# Side-chain replacements in a minibinder against a bacterial thioesterase

The target is the bacterial Tol-pal system-associated acyl-CoA thioesterase.

Target sequence: MFLWPVRVYYEDTDSGGVVYHANYMKFMERARTEWLRSHGFEQDELARRDGVIFAVHRASLAFLRPARFNDRLQVSVCLAGHGAASLDFIQEVRPQAGAGTRGEGAGVYCRGEVGVACLDAATLRPRRIPPCLRKILRDR

Starting binder sequence: SLRELKITLSLSSEGKARVLFKGLAEDLKTVYDLANIVYVKAVAHSFPLQIDLWFKGGHVFILVTVTVKSMSEFKEIKEAYLEHKKKHLELLG

Predicted complex (target, then binder):
């Protein structure tokens, strides 16, 4: 399971130190970016060389507990499915393992199902995932 | 850019308060930021919270669903929605 660490900064929170819901989506997006990078793919190169970008076309998020300023989080990335022009992710935002919340019973902060469309970088219309990425998706 | 923004509040018999934000897909960041303001006020006291986002017909939809345990909690969500709607109308004027 791919995991990406995130530290909560004041910029991520309201005046009471609670993370804005939009920032959970940003944490999840960063994690997906790093997941793709871990497989050898830079999104700027995919746009330049392969003519594709990726954009969220749907998301369903359950917010279970508020994350707060200075929390150390980890964001999971699981590719649960894909189509010809789409990727389906399941992601969770959790306390980072060993982050000093011992005995507190820290569960999942946010659980999400995120649908991502593969788009032509010039026209923004859906198009097929390039062959280089399809091989990685098949090996999963 | 906010000309097509629509915000709708409803309460179900099961105690689900729903705030639906509809706007142009090109205005996604603005629609998102507005949904976040209601989220912050609504969830200070109520979890779990569900947020669903989808695109249809050149529009983006964000649905915030909160389970309320009392009419007092629903009133807080309603007050946040009304204050936000008032500020939105003032920006359009």
């Amino acid at each position: 399971m791919f995991l990406w660490p995130v530290r909560v900064y004041y910029e991520d929170t309201d005046s009471g130190g609670v993370v804005y819901h939009a920032n959970y989506m940003k944490f999840m997006e960063r994690a997906r970016t790093e997941w793709l990078r871990s497989h050898g793919f830079e999104q700027d190169e995919l746009a330049r060389r392969d003519g594709v970008i990726f954009a969220v076309h749907r998301a369903s998020l359950a917010f279970l507990r508020p994350a707060r300023f200075n929390d150390r989080l980890q964001v999971s990335v699981c590719l649960a499915g894909h189509g010809a022009a789409s990727l389906d992710f399941i992601q969770e935002v959790r306390p980072q393992a060993g982050a000093g919340t011992r005995g507190e019973g820290a569960g999942v902060y946010c659980r999400g199902e995120v649908g991502v469309a593969c788009l032509d970088a010039a026209t923004l219309r859906p198009r097929r995932i390039p062959p280089c990425l399809r091989k990685i998706l098949r090996d999963r | 850019s906010l000309r097509e923004l629509k915000i709708t509040l409803s309460l179900s018999s099961e105690g689900k308060a729903r705030v639906l934000f509809k706007g142009l897909a090109e205005d996604l960041k603005t629609v998102y930021d507005l949904a976040n303001i209601v989220y912050v006020k609504a969830v200070a006291h109520s979890f779990p919270l569900q947020i669903d986002l989808w695109f249809k017909g050149g529009h983006v939809f964000i649905l915030v669903t909160v389970t309320v345990k009392s009419m007092s909690e629903f009133k807080e969500i309603k007050e946040a929605y009304l204050e936000h709607k008032k500020k939105h109308l003032e920006l359009l004027g």

All structures and binding effects here are computed rather than measured, so they may be mistaken.

## 1. P48M+F55G

With P48M+F55G, computed binding falls far below that of the starting design, which remains the current lead. In the binder, loop residue P48 only grazes target F63 and L64, while F55, on strand 3, rests against target H57. The mutant cannot be placed reliably on the target. Glycine removes the ring and tends to weaken a strand, but losing proline may also loosen the loop, and either could be responsible.

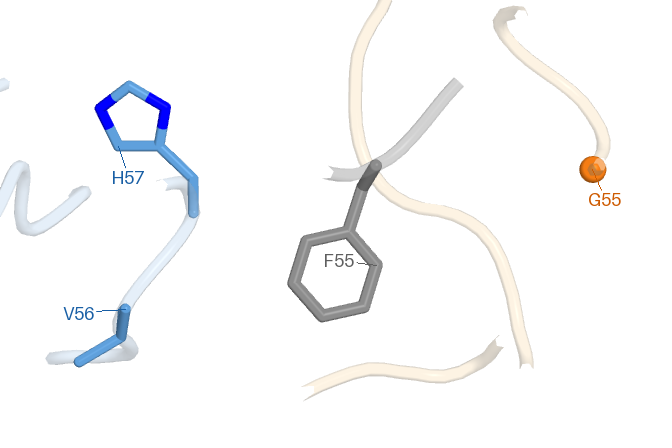
F55G near target V56 and H57, with the mutant overlaid on the earlier pose, the old side chain in gray, the new residue in orange and target residues in blue. Throughout, dashed lines are the polar contacts of just the one model drawn; some don't hold up in repeat predictions, and the text doesn't count them.

## 2. Q50I

Q50I is predicted to be beneficial, and this mutant becomes the current lead. On binder strand 3, the glutamine hydrogen-bonds to target S60 and the backbone of L61, and lies against A62. Isoleucine keeps only the A62 contact. Its branched, nonpolar side chain suits both a strand and the neighboring alanine methyl group, which may be worth more than hydrogen bonds that compete with water.

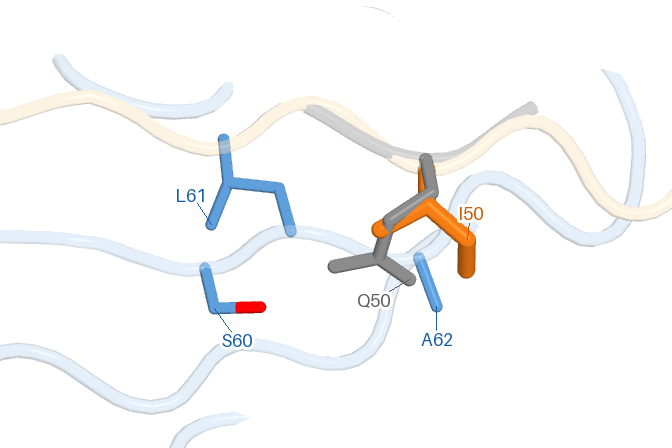
Q50I beside target S60, L61 and A62.

## 3. L49Y

The L49Y mutant scores far below the current lead and is dropped. Binder L49, on strand 3, pairs its backbone with that of target F63 and also packs against that residue. With tyrosine, no dependable bound arrangement emerges. Since tyrosine has the same backbone groups, the likelier difficulty is fitting a long, rigid ring with a polar tip beside F63.

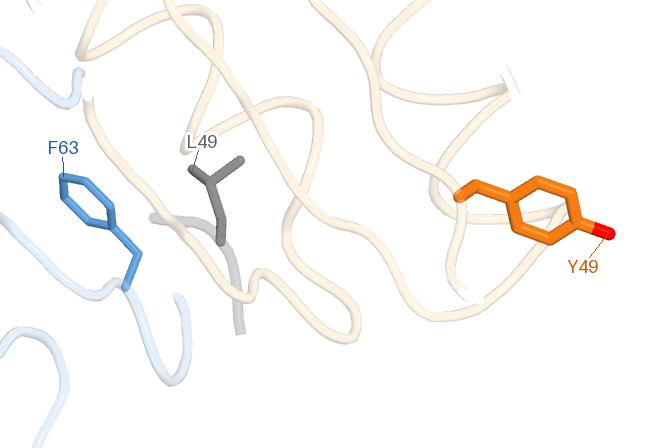
L49Y next to target F63, with the mutant superimposed on the earlier pose.

## 4. F47E

Computed binding goes down sharply with F47E, so phenylalanine stays. From a binder loop, its ring covers the target stretch F63, L64, R65 and P66. Glutamate finds no lasting partner, even with R65 in that stretch. Helix 1 of the binder suffers too: Y32 loses target H21, Y39 loses its hydrogen bond to the target V19 backbone, and V43 leaves target P66. The ring may therefore help seat the helix as well as bury surface.

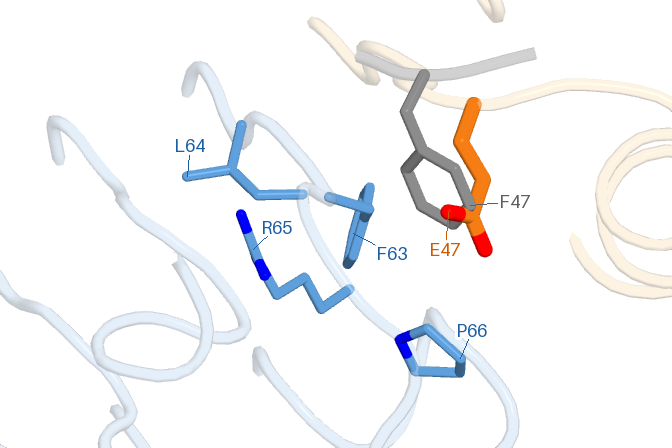
F47E alongside target F63, L64, R65 and P66.

## 5. Y32Q+F55L

Y32Q+F55L is predicted to be strongly deleterious, and the current lead is unchanged. Binder Y32, on helix 1, contacts target H21 and A22, while binder F55 lies against target H57 and shares a backbone hydrogen bond with it. The mutant has no trustworthy placement from which to read new contacts. Both replacements remove aromatic surface, and this pair alone cannot tell us which loss matters.

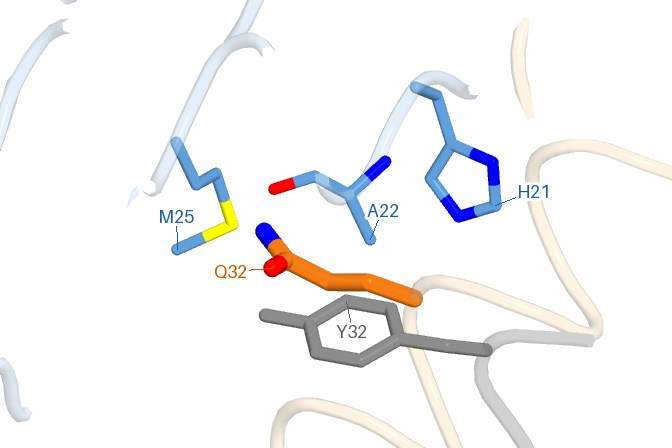
Y32Q near target H21, A22 and M25, with the mutant mapped onto the earlier pose.

## 6. D52V

D52V sends computed binding steeply down and is not kept. The aspartate, on binder strand 3, hydrogen-bonds to target S60, and the valine mutant yields no convincing complex. Valine is a good strand former, but its side chain cannot engage a serine hydroxyl. This suggests that polarity counts for more here than at nearby binder position 50.

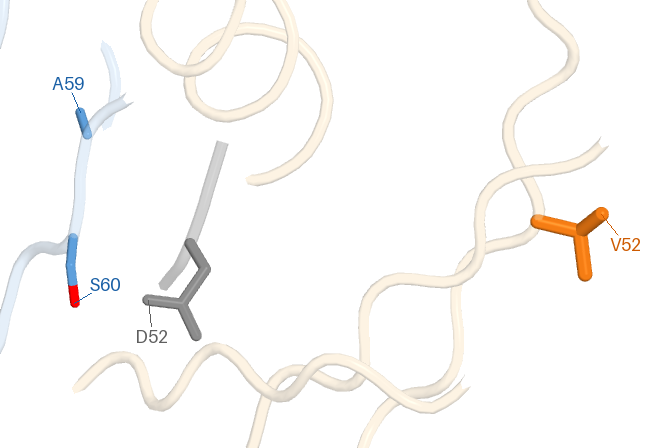
D52V opposite target A59 and S60, with the mutant overlaid on the earlier pose.

## 7. N36F

The N36F mutant scores below the current lead, which keeps its asparagine. From binder helix 1, N36 nestles against target Y20 and H21 and hydrogen-bonds to the H21 backbone. Phenylalanine still touches H21 but gives up Y20 and the hydrogen bond, and binder V43 loses target P66. A ring probably makes a poor substitute for a polar group facing the target's main chain.

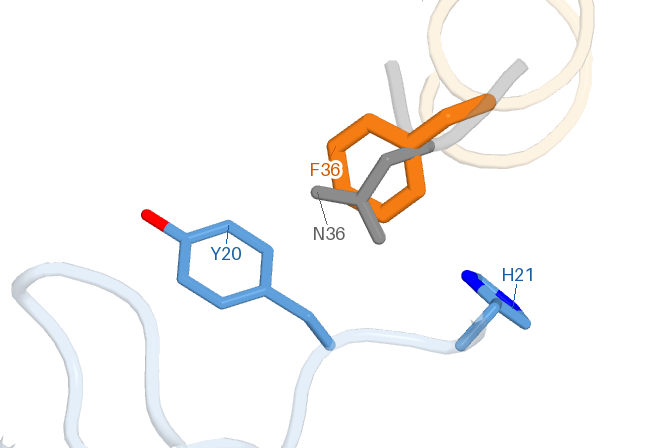
N36F beside target Y20 and H21.

## 8. A35Q

For A35Q the prediction is strongly deleterious, and alanine is retained. Binder A35, on helix 1, only brushes target H21, yet the glutamine mutant cannot be positioned with confidence. The old contact is too slight to explain this by itself. One reasonable inference is that there is little room here, and a small side chain lets the helix approach the target.

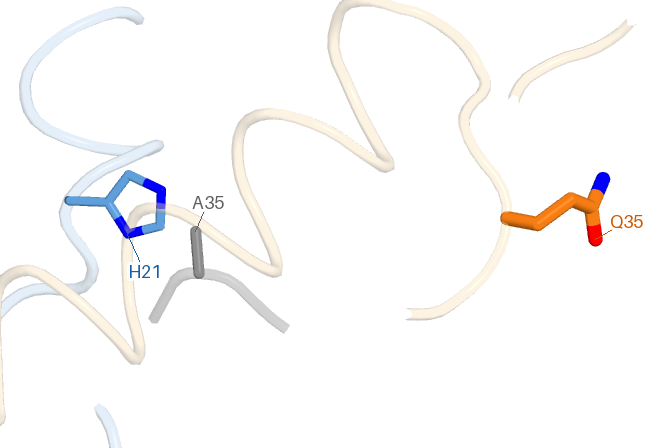
A35Q near target H21, with the mutant superimposed on the earlier pose.

## 9. Y32Q+V40R

With Y32Q+V40R, computed binding goes up by a large margin, and both helix 1 replacements enter the current lead. Binder Q32 keeps the tyrosine's contact with target A22 but lets go of H21. Where binder V40 scarcely reaches target D14, arginine lies against it and forms a salt bridge.

That charge pairing is an attractive explanation, although neither replacement is tested alone. Y32Q is evidently tolerated in this setting, which casts suspicion on F55L in mutant 5 without proving it responsible.

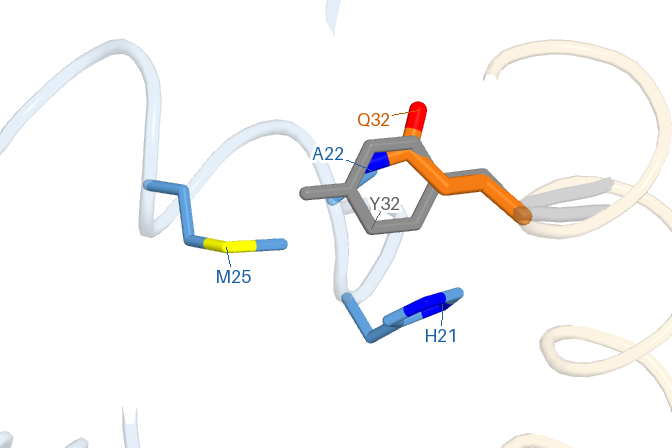
Y32Q with target H21, A22 and M25.

## 10. H84A

The H84A mutant scores above the current lead and takes its place. Position 84 is on binder helix 2, where neither histidine nor alanine holds a persistent contact with the target, so the interface does not explain the gain. Alanine's preference for helices might help the binder's own fold.

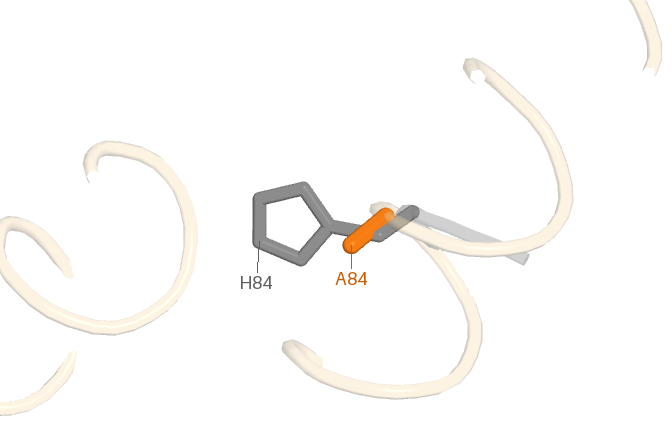
H84A, with no target residue close enough to be drawn.

## 11. R40M

R40M is predicted to be neutral, and arginine stays. In the current lead, binder R40 still rests against target D14, though the salt bridge is no longer evident. Methionine touches target D14, V18 and Y20, and binder Y39 gains a contact with Y20. Broader packing may make up for the missing charge, or a long side chain may be what matters most. Either way, a positive charge does not appear essential.

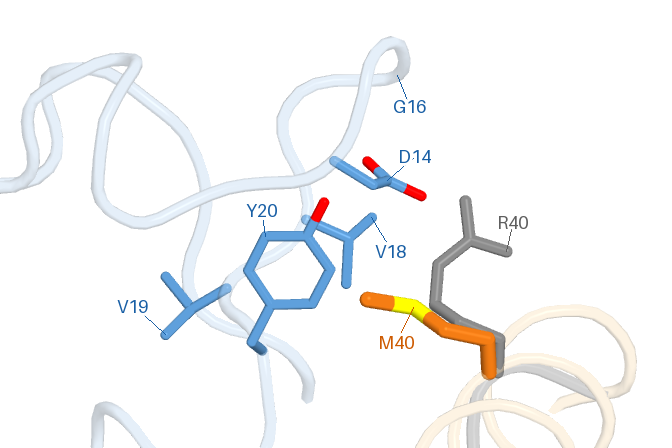
R40M among target D14, G16, V18, V19 and Y20.

## 12. L49V

Computed binding holds about level with L49V, which is not carried forward. Valine preserves both the backbone pairing and the packing with target F63, although binder Y39 loses its hydrogen bond to the target V19 backbone. Set beside the tyrosine result, this suggests that position 49 accepts a smaller aliphatic group more readily than a larger ring.

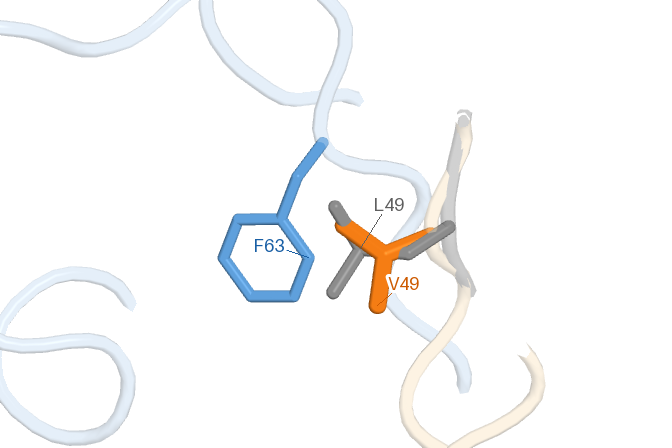
L49V against target F63.

## 13. L49W+W54L

L49W+W54L scores far below the current lead and is set aside. Binder W49 retains the backbone hydrogen bond and the packing with target F63. Further along strand 3, binder W54 lies against target R58, whereas leucine only skims H57 and R58. Losing a broad indole face against arginine could be costly, and so could extra bulk at position 49, as L49Y suggests. The two effects cannot be separated here.

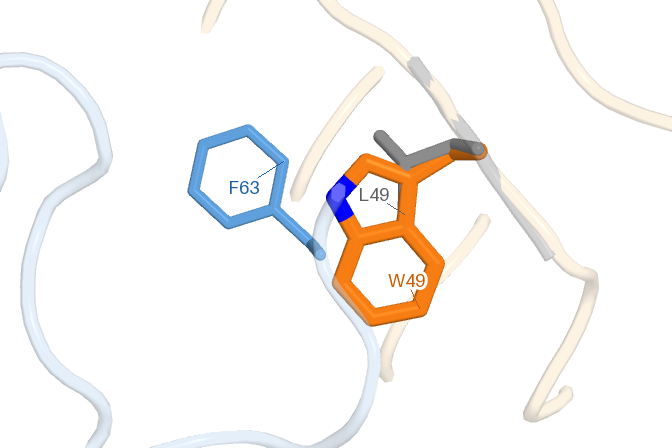
L49W against target F63.

## 14. V43I

V43I leaves computed binding essentially unchanged, so valine remains. Either side chain reaches from binder helix 1 to P66 in a target loop. The proline ring offers a small nonpolar patch that valine seems to cover adequately, and the extra carbon finds no new partner.

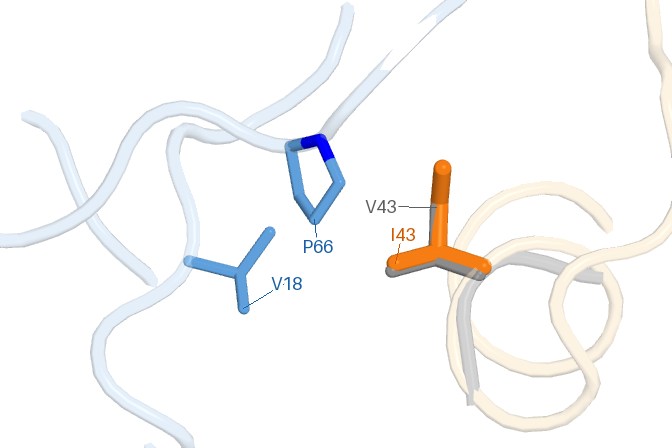
V43I near target V18 and P66.

## 15. N36Q+F61H

The prediction for N36Q+F61H is neutral, and neither replacement is adopted. Like the asparagine, binder Q36 touches target Y20 and hydrogen-bonds to both the backbone and the side chain of H21. Packing on H21 is lost, as is the bond from binder Y39 to the target V19 backbone. Binder position 61, on strand 4, has no stable target contact with either residue. Preserving the H21 hydrogen bonds may be why the longer amide is tolerated.

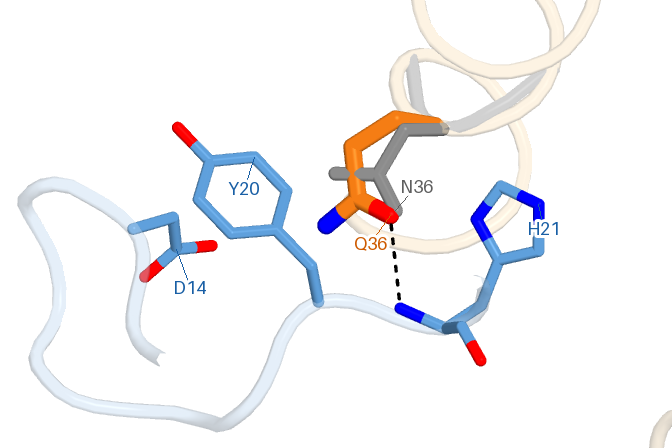
N36Q with target D14, Y20 and H21.

## 16. N36H

The N36H mutant scores about even with the current lead and does not displace it. Histidine maintains the packing against target Y20 and H21 and the hydrogen bonds to H21, and adds a hydrogen bond to target D14. Binder R40 gains a hydrogen bond to target S15, while binder Y39 loses its bond to the target V19 backbone. A ring can apparently fit here if it is polar, but the added bonds bring no net predicted benefit.

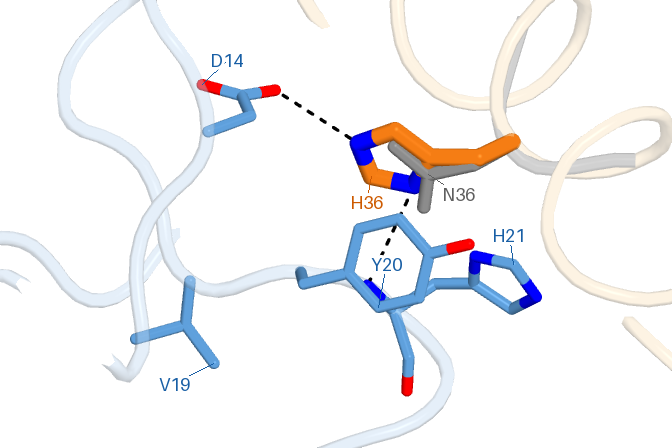
N36H among target D14, V19, Y20 and H21.

## 17. N36E+I51L

N36E+I51L is predicted to be neutral, leaving the current lead in place. Binder E36 keeps the target Y20 contact and the H21 hydrogen bonds, but no longer packs against H21 and brings its negative charge close to target D14. On strand 3, binder L51 reproduces the isoleucine's packing with target H21 and F63 and its backbone pairing with L61. These conserved interactions may be enough to absorb any repulsion, though opposing effects of the two replacements could also cancel.

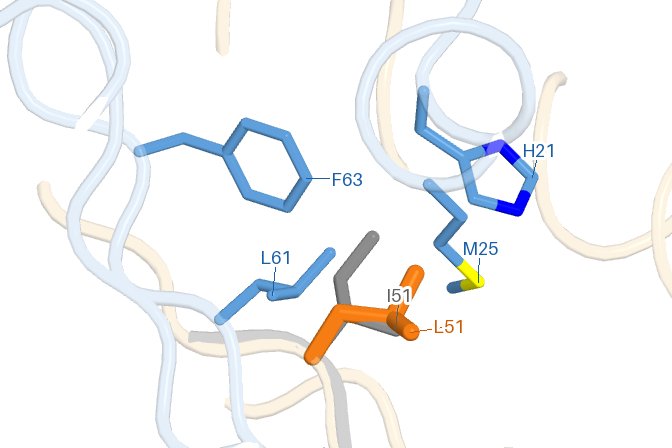
I51L among target H21, M25, L61 and F63.

## The resulting design and what the target wants

The best design overall is mutant 10, which carries Y32Q+V40R+Q50I+H84A. Its computed binding is far above that of the start, and its interface is modelled with confidence.

Final binder sequence: SLRELKITLSLSSEGKARVLFKGLAEDLKTVQDLANIVYRKAVAHSFPLIIDLWFKGGHVFILVTVTVKSMSEFKEIKEAYLEAKKKHLELLG

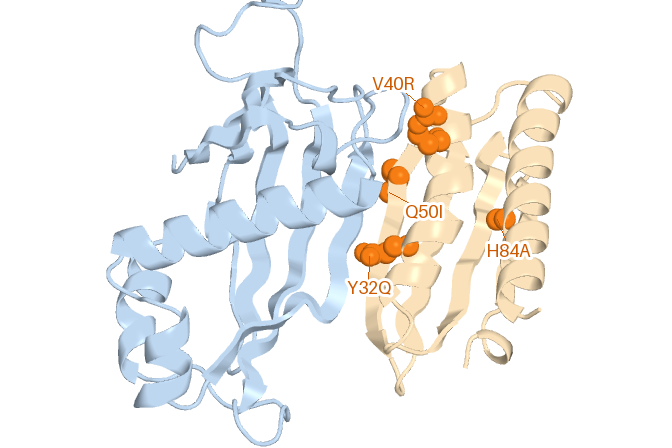
The whole final complex, with the target in pale blue, the binder in pale orange and the side chains that differ from the start as orange spheres.

The predictions favor a binder strand that pairs with the target's strand, joining the backbones of binder L49, I51, L53 and F55 to target F63, L61, A59 and H57, respectively. Along it, they favor modest aliphatic side chains at 49 and 51, isoleucine at 50 against target A62, and a hydrogen-bonding aspartate at 52 opposite target S60. Binder L53 also covers target M25. The aromatic residues at 54 and 55, against target R58 and H57, look worth keeping, although that evidence comes only from paired replacements.

On binder helix 1, the predictions favor a small residue at 35 and a polar one at 36 that can hydrogen-bond to target H21. Glutamine at 32 does well together with a long side chain at 40, either arginine or methionine, reaching target D14. Binder Y39 lies against target H21 and F63, and valine or isoleucine at 43 serves for target P66. Away from the interface, alanine is preferred to histidine at binder position 84.

The changes to avoid in the binder, on these predictions, are a large ring at 49, glutamine's bulk at 35, and nonpolar substitutes for the hydrogen-bonding groups at 36 and 52. Glutamate at 47 is also disfavored, even though F47 is not among the steady contacts of the final model.